Reading a minibinder interface against a DUF2000 protein

The starting design is a helical minibinder of 85 residues that rests its first two helices against a DUF2000 domain-containing protein from Streptosporangiales. Every complex described here is modeled, and every binding outcome is a prediction rather than a measurement.

Target sequence: MSVATLPDWARSLDPTPELPTRRSPVKWVILVDRNLPAGLQVNAAACLGAAMGRGVPGLVGAGGADASGDDHPGLPWLGCTVLAATGPVLGALREEARAEPELVVTDMADVAQRVRVYADYLAELARTDGADLNYLALGIAGPRAAVDRLTGRFPLLR

Starting design: SEARARKRLRRIRRIFERLIRQLRAAEPDSPEAEKIKDEMRQLVLYAAGVAGQPPPEGAEGVAEFAMRYVGLSRDNAETFARALQ

Here is the predicted structure of the unmutated complex.
Amino acid sequence: MSVATLPDWARSLDPTPELPTRRSPVKWVILVDRNLPAGLQVNAAACLGAAMGRGVPGLVGAGGADASGDDHPGLPWLGCTVLAATGPVLGALREEARAEPELVVTDMADVAQRVRVYADYLAELARTDGADLNYLALGIAGPRAAVDRLTGRFPLLR
Amino acid sequence: SEARARKRLRRIRRIFERLIRQLRAAEPDSPEAEKIKDEMRQLVLYAAGVAGQPPPEGAEGVAEFAMRYVGLSRDNAETFARALQ
Repeated sequence: MSVATLPDWARSLDPTPELPTRRSPVKWVILVDRNLPAGLQVNAAACLGAAMGRGVPGLVGAGGADASGDDHPGLPWLGCTVLAATGPVLGALREEARAEPELVVTDMADVAQRVRVYADYLAELARTDGADLNYLALGIAGPRAAVDRLTGRFPLLR
Repeated sequence: SEARARKRLRRIRRIFERLIRQLRAAEPDSPEAEKIKDEMRQLVLYAAGVAGQPPPEGAEGVAEFAMRYVGLSRDNAETFARALQ
């Protein structure tokens, strides 16, 4: 996704690192297929974390030094709740979330884990109808009320 | 509204139909079939939430919900409903 297509909140997000994440007007969730092995669940969440961090300016906070002076790169200052779903529901939820202009939506189809060349992933994606994709994970960020309305029915990933 | 909910759910109708096709192709009582039934179960619950409806109950309830809100054919709606029994 490009900055030019981002909603206003995402284009100019100001970090609030001193506030508890639950008080932020913006929320970020990742939903993961509960039927995946744990390693694939973690991989999918990591990929979507990187995509959201790249796609939303200001999501990743400043880094800092520890007491020994060693530098630690920044982390997302906005907490990320990880929820459990199934692949078909991730697809259905993606359609709903994409209809909301204030949400930033990222996804991971299973094609991304089957190919080893990124250009081949893009080619396979281009020839597959969206309704036929199998989803491993979905990331949604945006105004808290809008995110909660779509995702509040899902349990945490255990 | 009910009409708005039906429109939203028609967009995802192909996902319901895909699950039905996958279940028909799977070996009965296999781990794959059980995974697909778990997916179907969550999909109907998700769809009910979008529609502002309680979870449908029983084969007739699920089939009627699938026809009315999702727009499945009677044959596909009944197949879906039987899978959840």

The binder's first helix lies along the target helix running from Pro88 past Glu96 and reaches the target's Ala131 region. Its second helix meets target Arg34, Asn35, Thr86 and Val89. Each candidate is built on and compared with the current lead, the best design so far, and its mutations carry forward only if it takes over that role.

What does leucine in place of Arg8 do, given that this first-helix arginine forms a salt bridge with target Glu96? The mutation is expected to help, and the candidate becomes the current lead. Leucine still rests against Glu96, which gains a hydrogen bond from binder Tyr46, while binder Arg4 reaches target Ala99. These contacts may outweigh the lost charge pair.

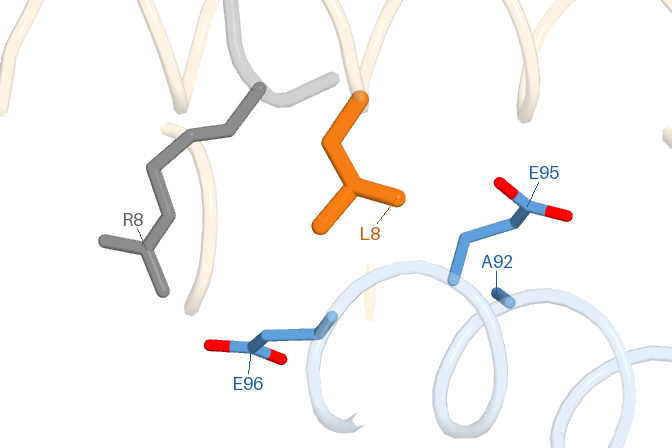
Leucine (new side chain, orange) in place of Arg8 (old side chain, gray), with target Ala92, Glu95 and Glu96 (blue). Only one of the repeated predictions is pictured each time, with dashes for its possible hydrogen bonds; the text counts only contacts that most of the models share.

How does isoleucine in place of Gln42 fare? This second-helix glutamine touches target Ala85, Thr86 and Val89 and hydrogen bonds to Thr86's backbone and side chain. The change is expected to hurt badly. No reliable bound arrangement emerges, plausibly because a hydrocarbon side chain cannot supply those bonds.

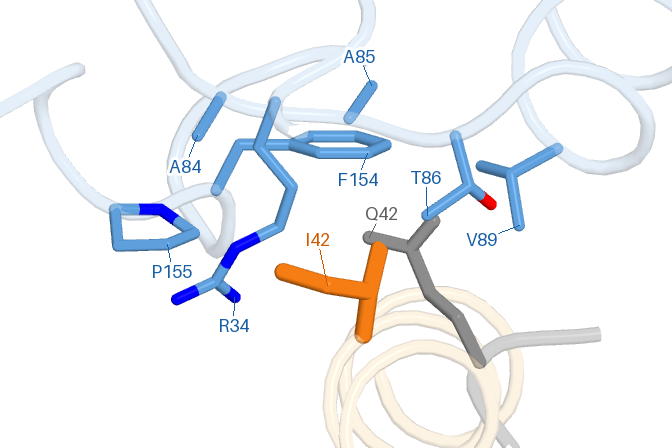
Isoleucine in place of Gln42, near target Ala85, Thr86 and Val89.

What follows from arginine in place of Leu8, leucine in place of Glu39 and arginine in place of Gln42? On the target, the old residues touch Glu96, the Thr86 and Pro88 patch, and the Thr86 loop, respectively. Together the mutations are expected to hurt severely. The binder's placement becomes uncertain, and the blame cannot be divided.

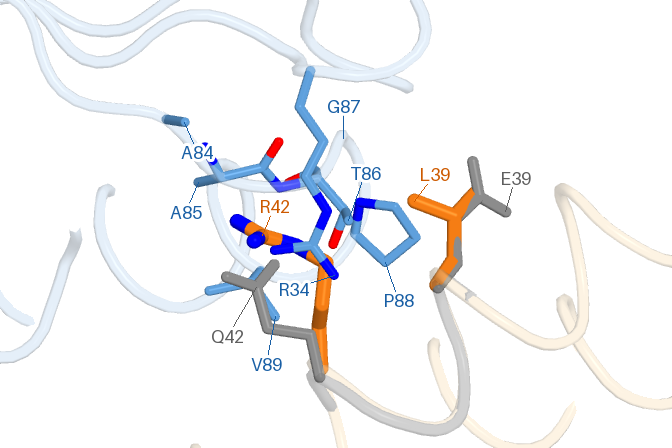
Arginine in place of Gln42 and leucine in place of Glu39, overlaid on the current lead's pose near target Arg34, Thr86 and Pro88.

What about tryptophan in place of Tyr46? This second-helix tyrosine lies against target Val89, Ala92, Leu93 and Arg153, hydrogen bonding to Glu96 and the Ala92 backbone. The swap is expected to hurt greatly. Tryptophan keeps only the Val89 and Ala92 contacts, suggesting that its larger ring, which lacks a hydroxyl, fits poorly.

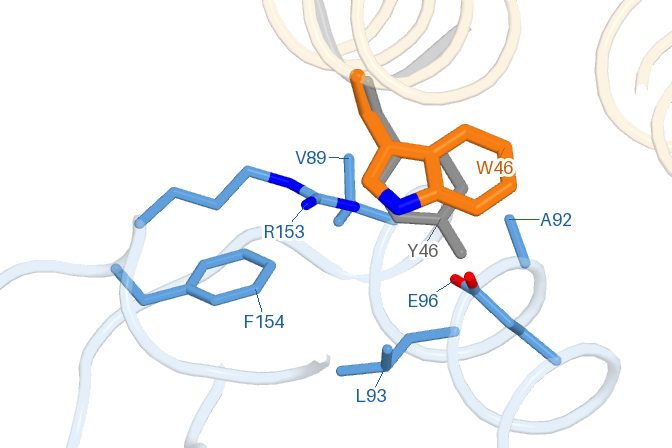
Tryptophan in place of Tyr46, with target Val89, Ala92, Leu93 and Glu96.

What happens with histidine in place of Tyr69, a third-helix residue with no lasting target contact? Little difference is expected, and the current lead stays. Histidine also makes no steady contact, probably because the position lies outside the interface.

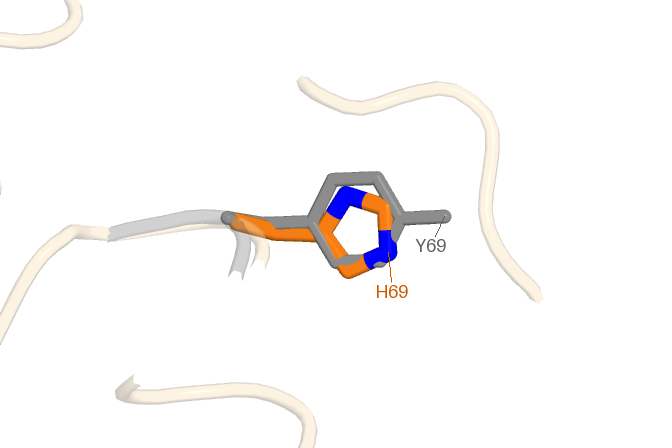
Histidine in place of Tyr69, with no target residue near enough to draw.

How does a candidate fare with lysine in place of Leu8, glutamine in place of Leu19 and threonine in place of Lys35? The originals touch target Glu96, Pro88 and Asn35, respectively. This combination is expected to hurt. Glutamine keeps its contact, but lysine and threonine only graze their partners, and binder Arg4 and Arg11 lose salt bridges. Any of these losses could contribute.

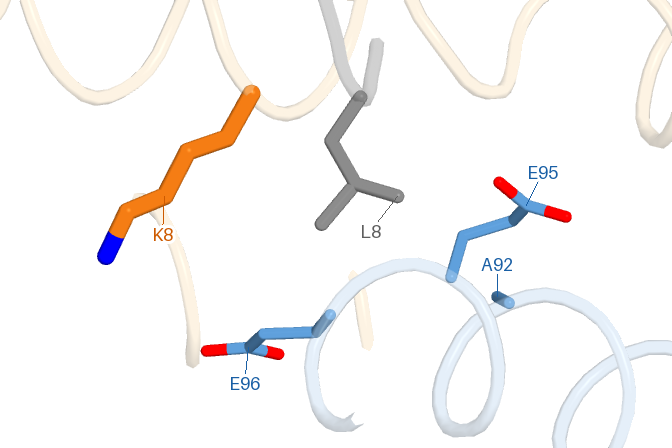
Lysine in place of Leu8, beside target Ala92, Glu95 and Glu96.

What does methionine in place of Arg4 do? Early in the first helix, the arginine touches target Ala99 and pairs with Glu100. Replacing it this way is expected to hurt. Methionine keeps the Ala99 contact without the charge pair, while binder Ile12 loses target Ala92 and binder Arg14 loses its bridge to target Asp132, so the cost may be partly indirect.

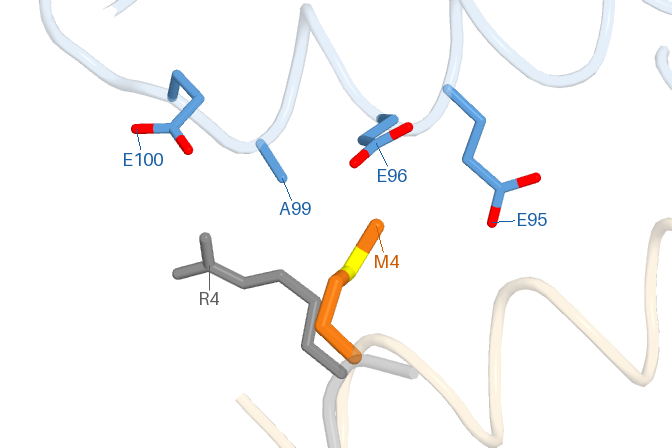
Methionine in place of Arg4, near target Ala99 and Glu100.

What comes of leucine in place of Gln42, the hydrogen-bonding partner of target Thr86? This candidate is expected to hurt binding sharply, and it yields no dependable complex. Leucine is close to glutamine in size, which suggests that the missing polar group matters more than bulk.

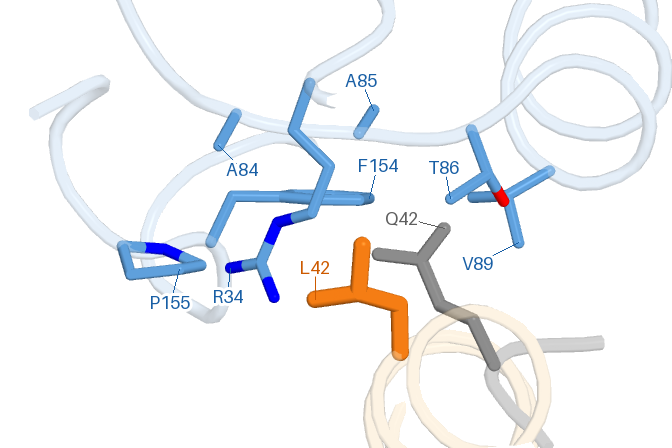
Leucine in place of Gln42, with target Ala85, Thr86 and Val89.

What of valine in place of Arg4, aspartate in place of Gln42 and glutamate in place of Tyr46? The old side chains engage target Glu100, Thr86 and the patch around Leu93, respectively. The set is expected to hurt heavily, leaving the binder without a well-defined position. A charge facing that largely nonpolar patch could be costly, but no mutation is isolated here.

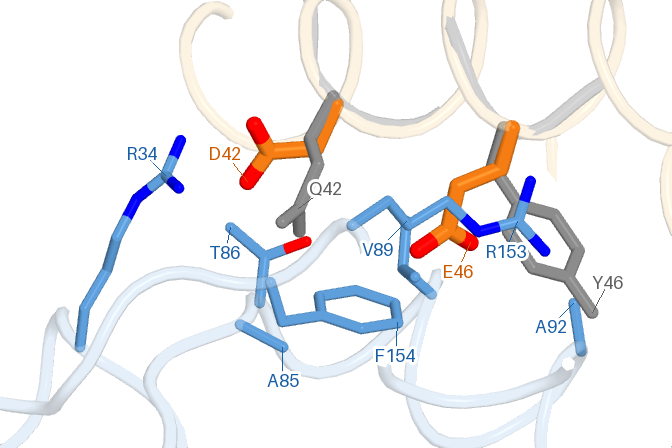
Glutamate in place of Tyr46 and aspartate in place of Gln42, overlaid on the current lead's pose near target Arg34, Thr86 and Val89.

How does tyrosine in place of Arg4 compare, given arginine's contacts with target Ala99 and Glu100? Predicted binding is about level, so arginine stays. Tyrosine merely brushes target Glu96 and Ala99. The Glu100 salt bridge therefore seems dispensable, and its loss alone is unlikely to explain the methionine result.

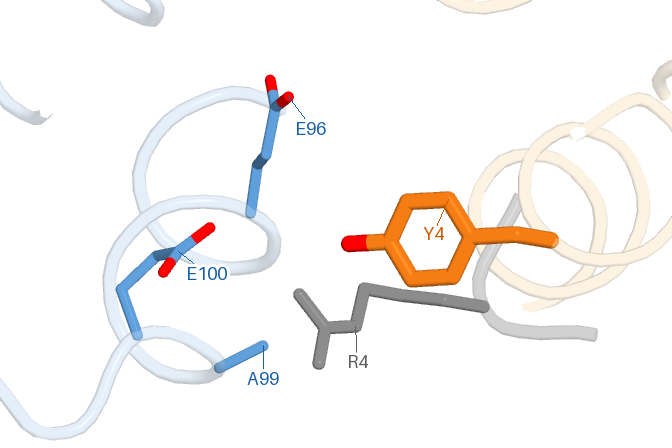
Tyrosine in place of Arg4, beside target Glu96, Ala99 and Glu100.

What happens with glycine in place of Arg18, alanine in place of Glu39 and methionine in place of Gln42? The arginine lightly touches target Pro88 and the stretch from Ala131 to Asn134, and the others sit against target Thr86. These mutations are expected to hurt a great deal. Glycine makes no steady contact, alanine keeps its packing, and methionine reaches target Phe154 but forms no hydrogen bonds to Thr86. Both the missing bonds and glycine's tendency to loosen helices may contribute.

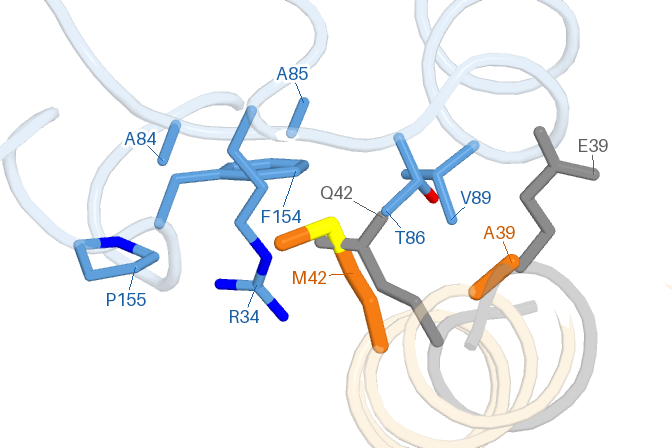
Methionine in place of Gln42 and alanine in place of Glu39, with target Thr86, Val89 and Phe154.

What about methionine in place of Ile12, which meets target Ala92 from the first helix? The mutation is expected to neither help nor hurt, and it is not kept. Methionine covers the same alanine, so either nonpolar side chain appears adequate.

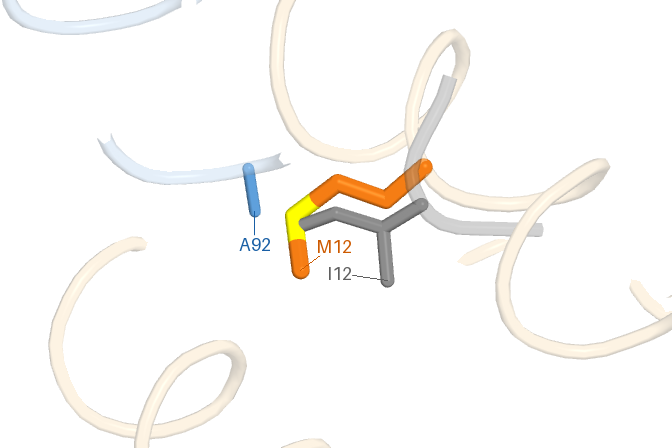
Methionine in place of Ile12, against target Ala92.

How does valine in place of Gln42 fare, where glutamine bonds to target Thr86? Valine is expected to hurt markedly, with no trustworthy binding geometry. Like isoleucine and leucine, it offers no side-chain hydrogen bonds, the likely shared problem.

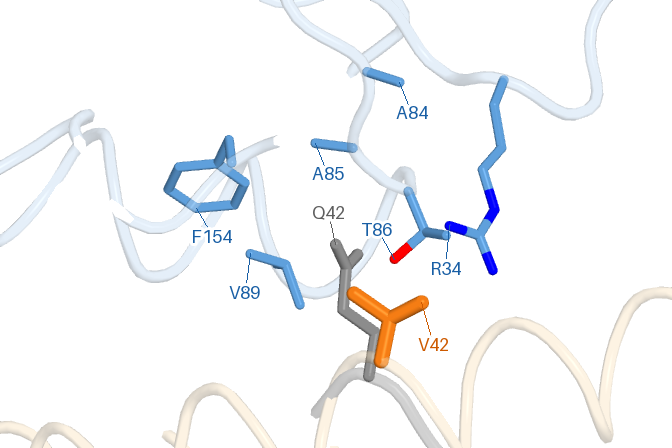
Valine in place of Gln42, near target Ala85, Thr86 and Val89.

What results from arginine in place of Lys7, lysine in place of Arg14 and aspartate in place of Gln42? Binder Lys7 has no steady partner, Arg14 touches target Ala131 and bridges to target Asp129 and Asp132, and Gln42 bonds to target Thr86. The combination is expected to help, and all three mutations enter the current lead. The new arginine stays free, and the lysine keeps only the Ala131 contact. Aspartate preserves the Thr86 hydrogen bonds and adds a salt bridge with target Arg34. That makes it a plausible, unproven source of the gain, and suggests that the earlier aspartate candidate suffered from its other mutations.

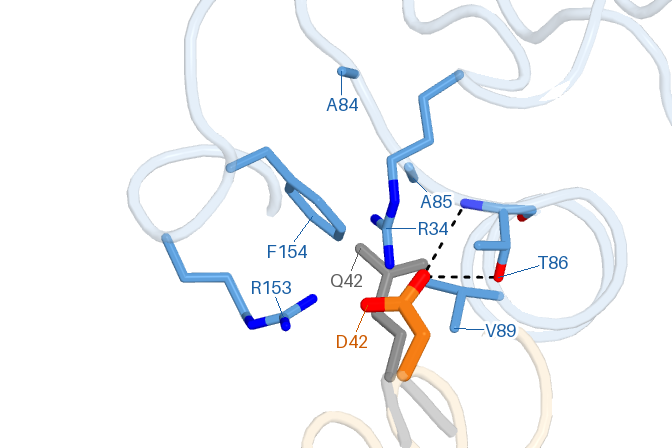
Aspartate in place of Gln42, with target Arg34, Thr86 and Val89.

What does phenylalanine in place of Arg11 do, when this first-helix arginine pairs with target Glu95? It is expected to help, and it joins the current lead. The ring lies against target Glu95, Gly130 and Ala131, and binder Arg4 regains a contact with target Ala99. Covering this surface probably repays the loss of an exposed salt bridge.

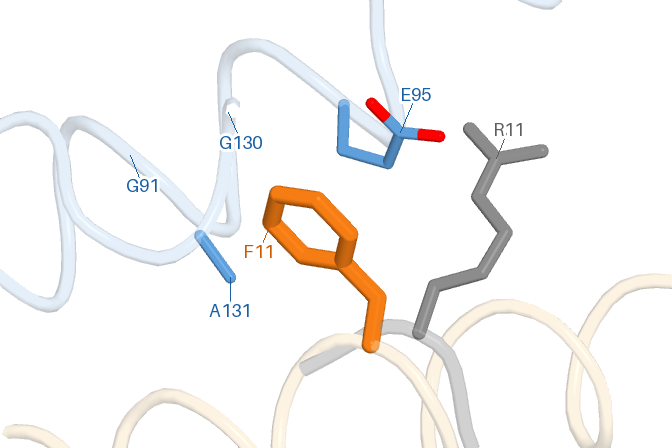
Phenylalanine in place of Arg11, among target Glu95, Gly130 and Ala131.

How about arginine in place of Lys35, lysine in place of Glu39 and isoleucine in place of Leu43? Along the second helix, Lys35 touches target Asn35, Glu39 touches target Thr86 and Pro88 near the like-charged Asp33, and Leu43 touches target Val89. The trio is expected to hurt. Arginine loses Asn35, while lysine and isoleucine keep their packing, with isoleucine adding Pro88. Removing the charge repulsion apparently does not compensate, though the contacts single out no cause.

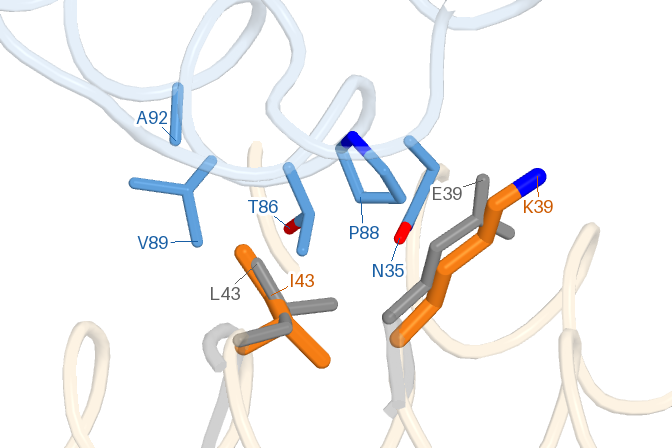
Lysine in place of Glu39 and isoleucine in place of Leu43, near target Thr86, Pro88 and Val89.

What follows from tyrosine in place of Phe11, whose ring covers target Glu95, Gly130 and Ala131? No appreciable change is expected, and phenylalanine stays. Tyrosine adds hydrogen bonds to the Gly130 and Ala131 backbone, which may only offset the cost of taking its hydroxyl out of water.

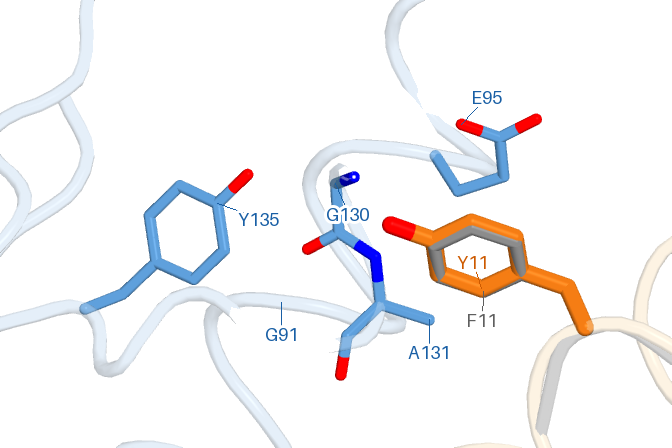
Tyrosine in place of Phe11, with target Glu95, Gly130 and Ala131.

The best design overall carries Arg7, Leu8, Phe11, Lys14 and Asp42. Its interface is modeled with confidence, and it is predicted to bind far better than the start.

Final design: SEARARRLLRFIRKIFERLIRQLRAAEPDSPEAEKIKDEMRDLVLYAAGVAGQPPPEGAEGVAEFAMRYVGLSRDNAETFARALQ

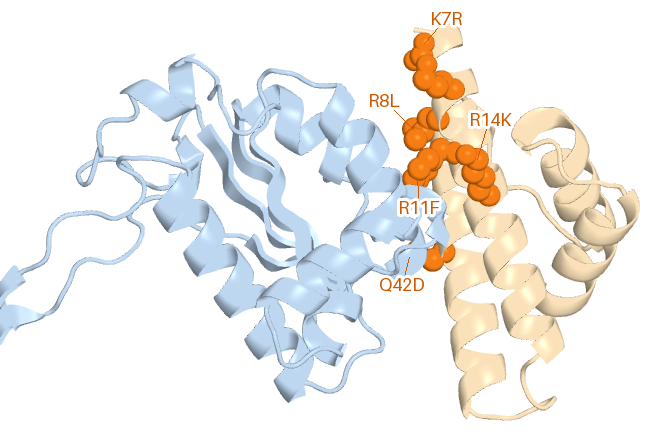
The final complex, with the target pale blue, the binder pale orange and side chains that differ from the start as orange spheres.

On the binder's second helix, the predictions favor a side chain at position 42 that hydrogen bonds to target Thr86, with aspartate also able to pair with target Arg34. They favor tyrosine at 46, where it combines packing with a hydrogen bond to target Glu96. On the first helix they favor leucine at 8, phenylalanine or tyrosine at 11, and a nonpolar residue at 12. Binder Arg18 and Asp38 supply further polar contacts, though neither is tested alone. The changes to avoid, by these predictions, are nonpolar side chains at 42, tryptophan and possibly a negative charge at 46, and methionine at 4.